Q: A phenylalanine sits among the strands at this site on the CBM-cenC domain-containing protein from Erwinia tracheiphila. The binder is a nanobody, numbered sequentially rather than by an antibody scheme.

Target: MEEKIMTKNLVTNGDFENGLTGWGYSGEPPVVLKEDGISFIRIPAGTFLTQDISPLTIGGKYTFSIKAKASGGFDPNGVMSTRSYNDSTNHEIEPITGEFNVFSSIHSAKVDIKTQIFMLNQGVDQIDGVYLDITNIQFYEN

Starting nanobody: QVQLVESGGGLVQVGGSLRLSCVVSGSSSDLKYIGWYRQAPGKRREMVADIIGDISIRYAGSVKGRFTISRDNAKKTSYLQMNNVKPEDTGVYYCRLIGGSNYWGQGTQVTVSS

In silico complex, binder last:
């Protein structure tokens, strides 16, 4: 008679099937694209994407997970972070051109009951066709 | 209009120290990202250190343990403290601000000599 507590994804619209709803971003709105039935956001160099997550359970550990690929094939350099007053994390990623792979990190909610997930295309060159493509964004308690 | 001005560059001997400053003026948006990048002759510009949010700090592997990034929000200034410098630290150092838009400074030259 034991009911397992299902892990709930705390990210809203992490697959971009509802456009940019729920997402903050820097600069001009990034483009949402659909290829082979997969919706994803396309982030140029110097653009970041954010969503606020609350409430967290103090003492909880959370998986921050994304699917990402590079497009254009030049210097795909990204970062995925959780931003809190006390409990921040930072994780560099190097996605593969044309191929979605999973990237993840652990967020430990030691003090803060809220965090902001943050993803940035760290590319320095503003060259057309060099993008970080992201989808399947998840944040869930372990 | 947002403007970033780097200063503090110059000639420094191997093993020496130097402190770079980046002053932000004209900004009216929240500062969510500030970073230091460098470009050596014949190379592309690379990240050296950045601050994401209030306390999330990151360093390139080549500078970790030697450089320290900080900021003073009241002065709208970021600092890059460079200790135990090496010849490969030679280059033009740029600060980068991402808020509502993506901004770069004009750069300050650092030259490490033996």
């Amino acid at each position: 008679m034991e009911e397992k507590i299902m892990t709930k994804n705390l990210v809203t619209n992490g697959d971009f099937e509802n456009g940019l709803t729920g997402w903050g971003y820097s600069g001009e709105p990034p483009v949402v694209l659909k290829e082979d039935g997969i919706s994803f956001i396309r982030i140029p160099a110097g653009t970041f994407l954010t969503q606020d997550i609350s409430p967290l359970t103090i003492g909880g550990k959370y998986t921050f997970s994304i699917k990402a690929k590079a497009s254009g094939g030049f210097d795909p350099n990204g970062v995925m972070s959780t931003r809190s007053y006390n409990d921040s994390t930072n994780h560099e990623i190097e996605p593969i051109t044309g191929e979605f792979n999973v990237f993840s990190s652990i967020h430990s909610a030691k003090v803060d009951i809220k965090t902001q997930i943050f993803m940035l295309n760290q590319g320095v060159d503003q060259i057309d066709g060099v993008y970080l493509d992201i989808t399947n964004i998840q944040f869930y308690e372990n | 209009q947002v403007q970033l001005v780097e200063s503090g560059g110059g000639l420094v001997q191997v093993g020496g120290s130097l402190r770079l400053s980046c002053v932000v003026s004209g900004s009216s948006s929240d500062l969510k990202y500030i970073g230091w990048y460098r470009q050596a002759p014949g190379k592309r510009r690379e990240m050296v250190a950045d601050i994401i949010g209030d306390i999330s700090i990151r360093y390139a592997g080549s500078v970790k343990g030697r450089f320290t990034i900080s900021r003073d929000n009241a002065k709208k200034t970021s600092y890059l403290q460079m200790n135990n410098v090496k010849p490969e630290d030679t280059g033009v150092y740029y600060c980068r601000l991402i808020g509502g838009s993506n901004y770069w400074g004009q750069g300050t030259q650092v030259t490490v000599s033996s």

What are the outcomes based on?

A: Every structure and binding outcome here is computed, not measured. Each trial is compared with the best design so far, called the reference.

Q: The binder's Tyr33, in CDR1, rests against target Leu120. Does Tyr33→Ile undermine what the starting design does well?

A: Yes, predicted binding weakens, and no reliable pose emerges. Isoleucine may lack the ring's reach and broad surface.

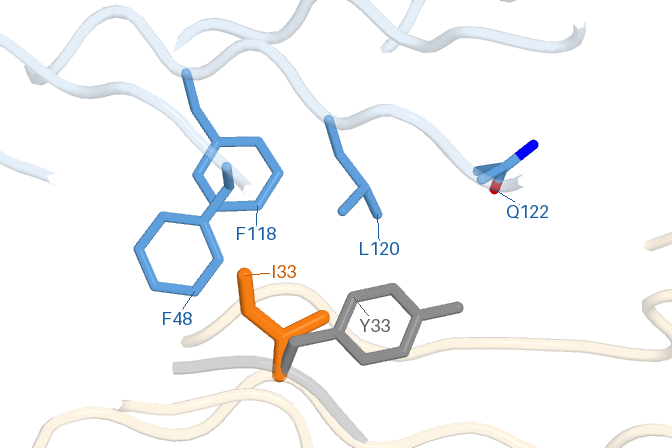
Tyr33→Ile overlaid on the earlier pose, with the old side chain gray, the new one orange, and target Phe48, Phe118, Leu120 and Gln122 blue. The close-ups each come from a single predicted structure, whose polar contacts are dashed; the text goes by what most predictions agree on, which may be fewer bonds.

Q: Binder Asp54, in CDR2, has no steady partner. How would Asp54→Val change the interaction?

A: It would likely weaken it. The modelled placement is uncertain, and the contacts don't explain the loss.

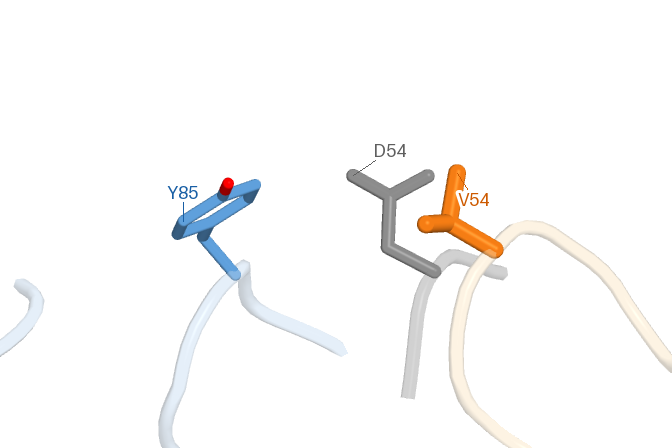
Asp54→Val with target Tyr85.

Q: Binder Asp50, in CDR2, grazes target Gln122. Asp50→Asn: keep or toss?

A: Toss; predicted binding worsens, with no dependable pose. Asparagine is nearly the same shape, so the carboxylate itself may matter.

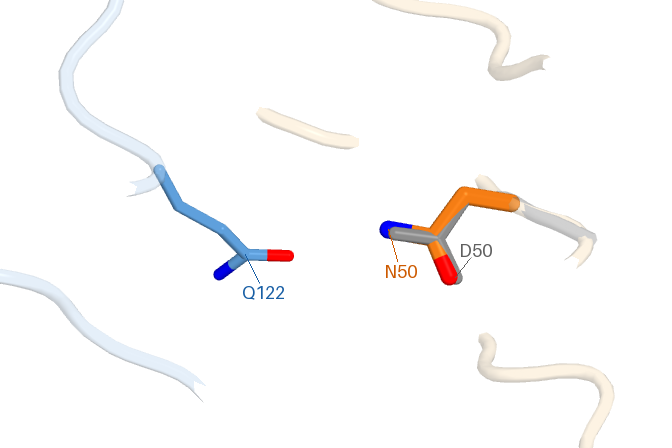
Asp50→Asn overlaid on the earlier pose, with target Gln122.

Q: In CDR3, binder Asn102 lies against target Gly46. What's the likely effect of Asn102→Glu?

A: A predicted loss in binding, with the pose unresolved. A longer, charged side chain may fit poorly so near the target's backbone.

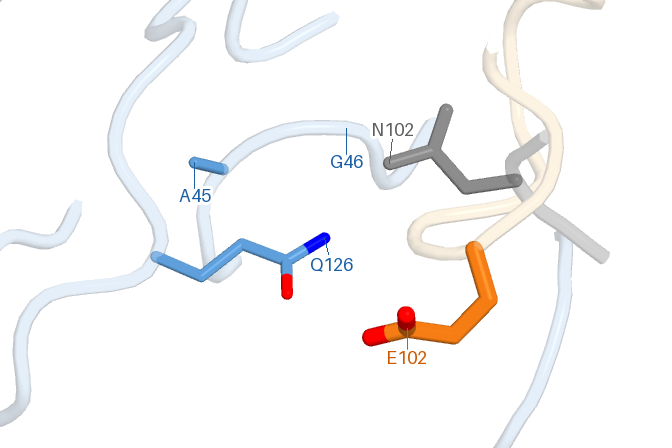
Asn102→Glu overlaid on the earlier pose, with target Ala45, Gly46 and Gln126.

Q: Also in CDR3, binder Arg96 hydrogen-bonds to the backbone of target Gly123, and binder Gly99 brushes target Ser26 and Phe48. Which way does affinity move with Asp54→Glu, Arg96→Gly and Gly99→Trp?

A: Downward, in the prediction, and no clear pose forms. Losing arginine's bond or adding tryptophan's bulk could be responsible, but neither is isolated.

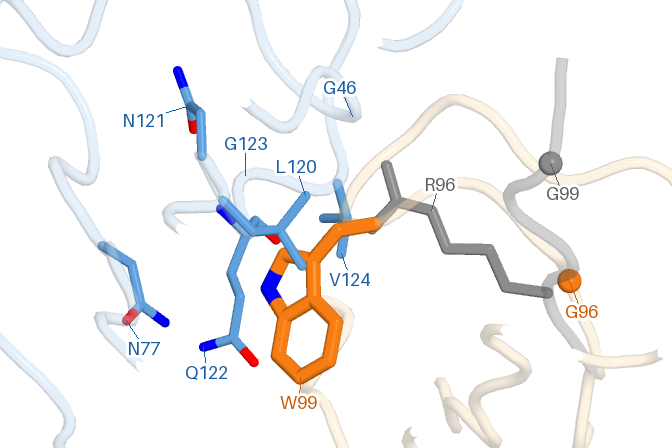
Gly99→Trp and Arg96→Gly overlaid on the earlier pose, with target Gly46, Leu120, Gln122 and Gly123.

Q: Back at the binder's light contact with target Gln122, what does Asp50→Met do to affinity?

A: It reduces predicted affinity and leaves the placement uncertain. Both neutral replacements lose, suggesting that this spot prefers a charged hydrogen-bond acceptor.

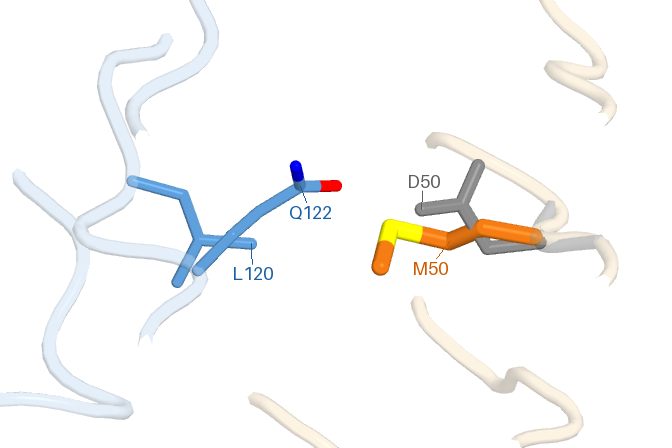
Asp50→Met overlaid on the earlier pose, with target Leu120 and Gln122.

Q: Binder Lys32, in CDR1, leans on target Phe48, while binder Leu31 and Asp54 lack steady partners. Do Leu31→Gln, Lys32→Glu and Asp54→Glu together undermine the reference?

A: No, they build on it with a large predicted gain, and this becomes the reference. None of the new residues steadily touches the target, so direct contacts don't explain it. More polar, more negative loops may settle differently, but no single replacement can take the credit.

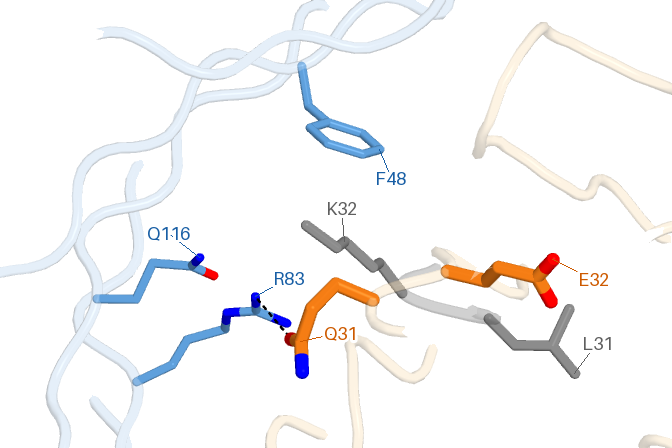
Lys32→Glu and Leu31→Gln with target Phe48, Arg83 and Gln116.

Q: Binder Ser101, in CDR3, just reaches target Gly27. How would Ser101→Gly change the interaction?

A: It is predicted to strengthen it, and is carried forward. The glycine still only skims Gly27. Elsewhere, binder Tyr33 gains packing against target Phe48, while binder Ile55 leaves target Asn86 and binder Ser56 loses its hydrogen bond to target Asn90. Glycine's backbone freedom may let the loops reseat.

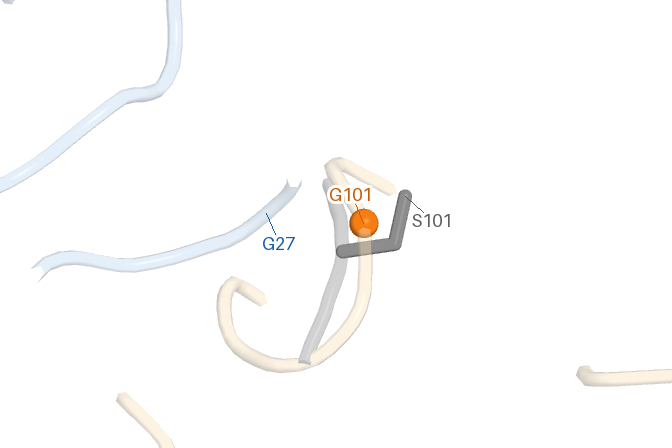
Ser101→Gly with target Gly27.

Q: Binder Gly53, in CDR2, makes no lasting contact. Gly53→Leu: keep or toss?

A: Keep; predicted binding improves, making this the reference. Leucine nestles against target Phe48, Arg83 and Phe118, and its backbone hydrogen-bonds to Arg83. Binder Gln31 also gains a hydrogen bond to target Gln116. Leucine probably fills a vacant hydrophobic space bordered by the rings and arginine's carbon chain.

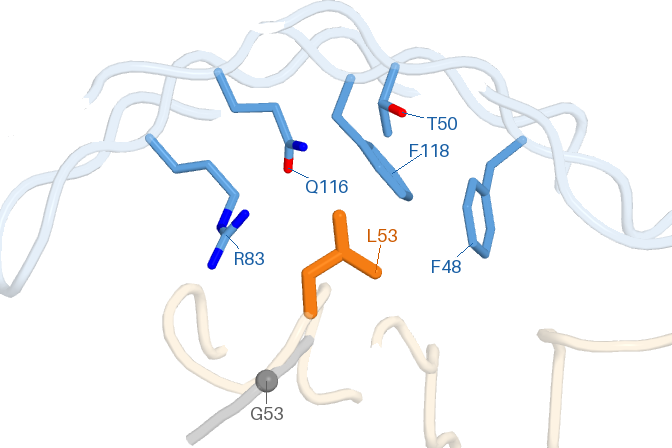
Gly53→Leu, the old binder overlaid on the new pose, with target Phe48, Arg83, Gln116 and Phe118.

Q: Binder Gly99 now shares a backbone-to-backbone hydrogen bond with target Gly27. What's the likely effect of Gly99→Leu?

A: A large predicted loss. Leucine finds no steady contact, and the backbone bond disappears. Binder Gln31 and Tyr33 lose target Gln116 and Phe48 respectively, though binder Ile55 regains target Asn86. A side chain here probably prevents the loop's close approach.

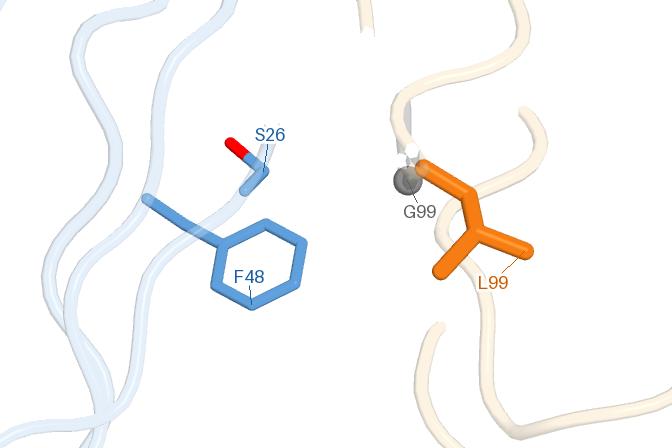
Gly99→Leu with target Ser26 and Phe48.

Q: Binder Ile57, in CDR2, grazes target Asn90, while binder Gly99 and Asn102 meet target Gly27 and Gly46. Which way does affinity move with Ile57→Gly, Gly99→Arg and Asn102→Gly?

A: Sharply downward, as modelled, without a trustworthy pose. That fits a need for glycine at binder position 99, although the other replacements may contribute.

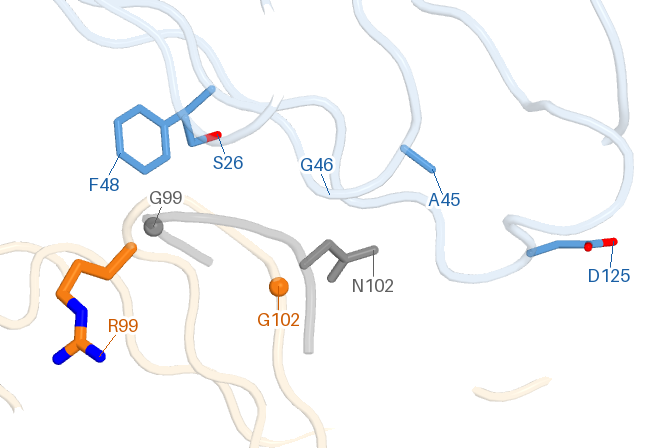
Gly99→Arg and Asn102→Gly with target Ser26, Gly46 and Phe48.

Q: Binder Tyr33 sits against target Phe48 and Leu120 and, like binder Asp50, now hydrogen-bonds to target Gln122. Binder Ile98, in CDR3, covers target Gly46 and Phe48. What do Tyr33→Val, Asp50→Thr and Ile98→Tyr do to affinity?

A: They greatly reduce predicted affinity, and the pose shifts. Valine hardly reaches Leu120, threonine has no steady partner, and the new tyrosine retains only Gly46. Binder Gln31, Arg45 and Arg58 also lose target Gln116, Val124 and Asn90 respectively. Disrupting the contacts around both Phe48 and Gln122 is a plausible cause.

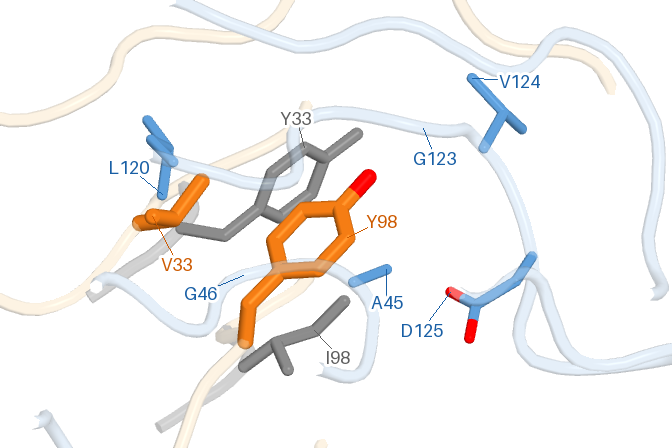
Ile98→Tyr and Tyr33→Val, the old binder overlaid on the new pose, with target Gly46, Leu120 and Val124.

Q: In the reference, binder Ser56 of CDR2 hydrogen-bonds to target Ser88 and Asn90. Does Ser56→Asp undermine that design?

A: Yes, predicted binding falls. Aspartate keeps both bonds and adds packing against those residues. Binder Glu32 also gains target Phe48, and binder Ile55 gains target Asn86 and Asp87. However, binder Gln31, Tyr33 and Ile52 lose target Gln116, Phe48 and Phe118 respectively. The new contacts seem to cost more valuable ones around the aromatic patch.

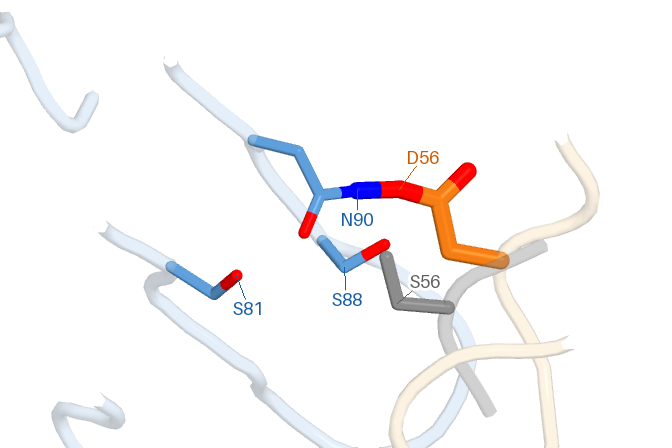
Ser56→Asp with target Ser81, Ser88 and Asn90.

Q: Returning to the binder glycine bonded to target Gly27, how would Gly99→Ala change the interaction?

A: It is expected to weaken it. Alanine only brushes target Ser26, Gly27 and Phe48. The backbone bond passes to binder Gly100, and binder Tyr33 comes off Phe48. Even a methyl group appears to displace the loop, though at less cost than leucine.

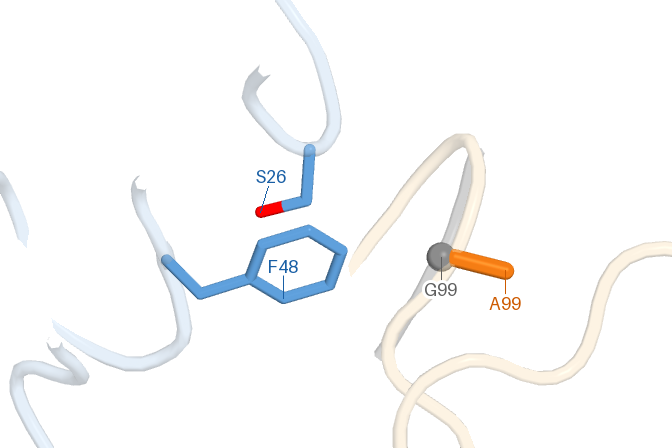
Gly99→Ala with target Ser26 and Phe48.

Q: Binder Tyr33 contacts target Phe48, Leu120 and Gln122; binder Leu53 contacts target Phe48, Arg83 and Phe118; and binder Ser56 bonds to target Ser88 and Asn90. Tyr33→Pro, Leu53→Gln and Ser56→Lys: keep or toss?

A: Toss; predicted binding is far worse, and no convincing pose remains. Removing the ring, making the leucine site polar and crowding the serine site could each hurt, but their shares are unknown.

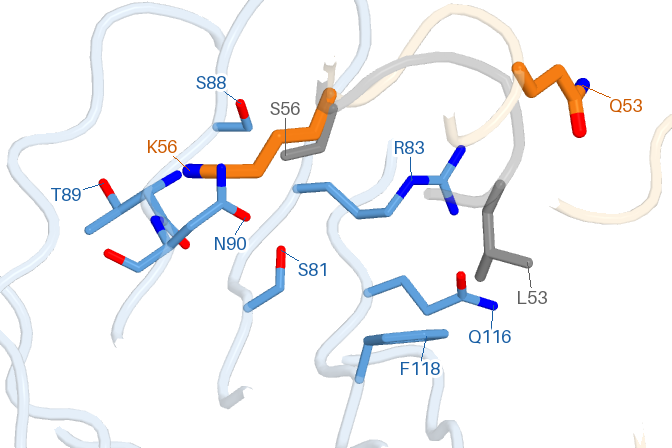
Ser56→Lys and Leu53→Gln overlaid on the earlier pose, with target Arg83, Ser88, Asn90 and Phe118.

Q: Which design comes out best?

A: The one carrying Leu31→Gln, Lys32→Glu, Gly53→Leu, Asp54→Glu and Ser101→Gly. It is predicted to bind far better than the start, with a confidently modelled interface.

Its sequence: QVQLVESGGGLVQVGGSLRLSCVVSGSSSDQEYIGWYRQAPGKRREMVADIILEISIRYAGSVKGRFTISRDNAKKTSYLQMNNVKPEDTGVYYCRLIGGGNYWGQGTQVTVSS

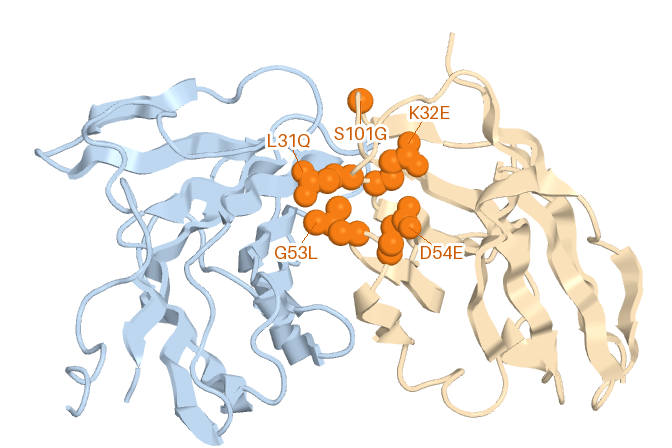
The final complex, with the target pale blue, the binder pale orange and the changed side chains as orange spheres.

Q: What does this target want from a binder?

A: The predictions favor hydrophobic cover over target Phe48, Phe118 and Leu120, supplied by the binder's aromatic Tyr33 and aliphatic Ile52, Leu53 and Ile98. They also favor hydrogen-bond partners around target Gln122: binder Tyr33, Tyr37, Asp50 and Arg58, with Arg96 reaching its backbone.

Around these, the modelled interface pairs binder Arg58 with target Glu92 in a salt bridge, the small binder Ser56 with target Ser88 and Asn90, and framework Arg45 and Trp104 with target Val124. In the binder's loops, glycine is favored at 99 and 101, and Gln31, Glu32 and Glu54 are favored as a set.

The predictions argue against giving binder position 99 a side chain, removing the ring at 33, neutralizing 50, putting valine at 54, or introducing an acid at 56 or 102.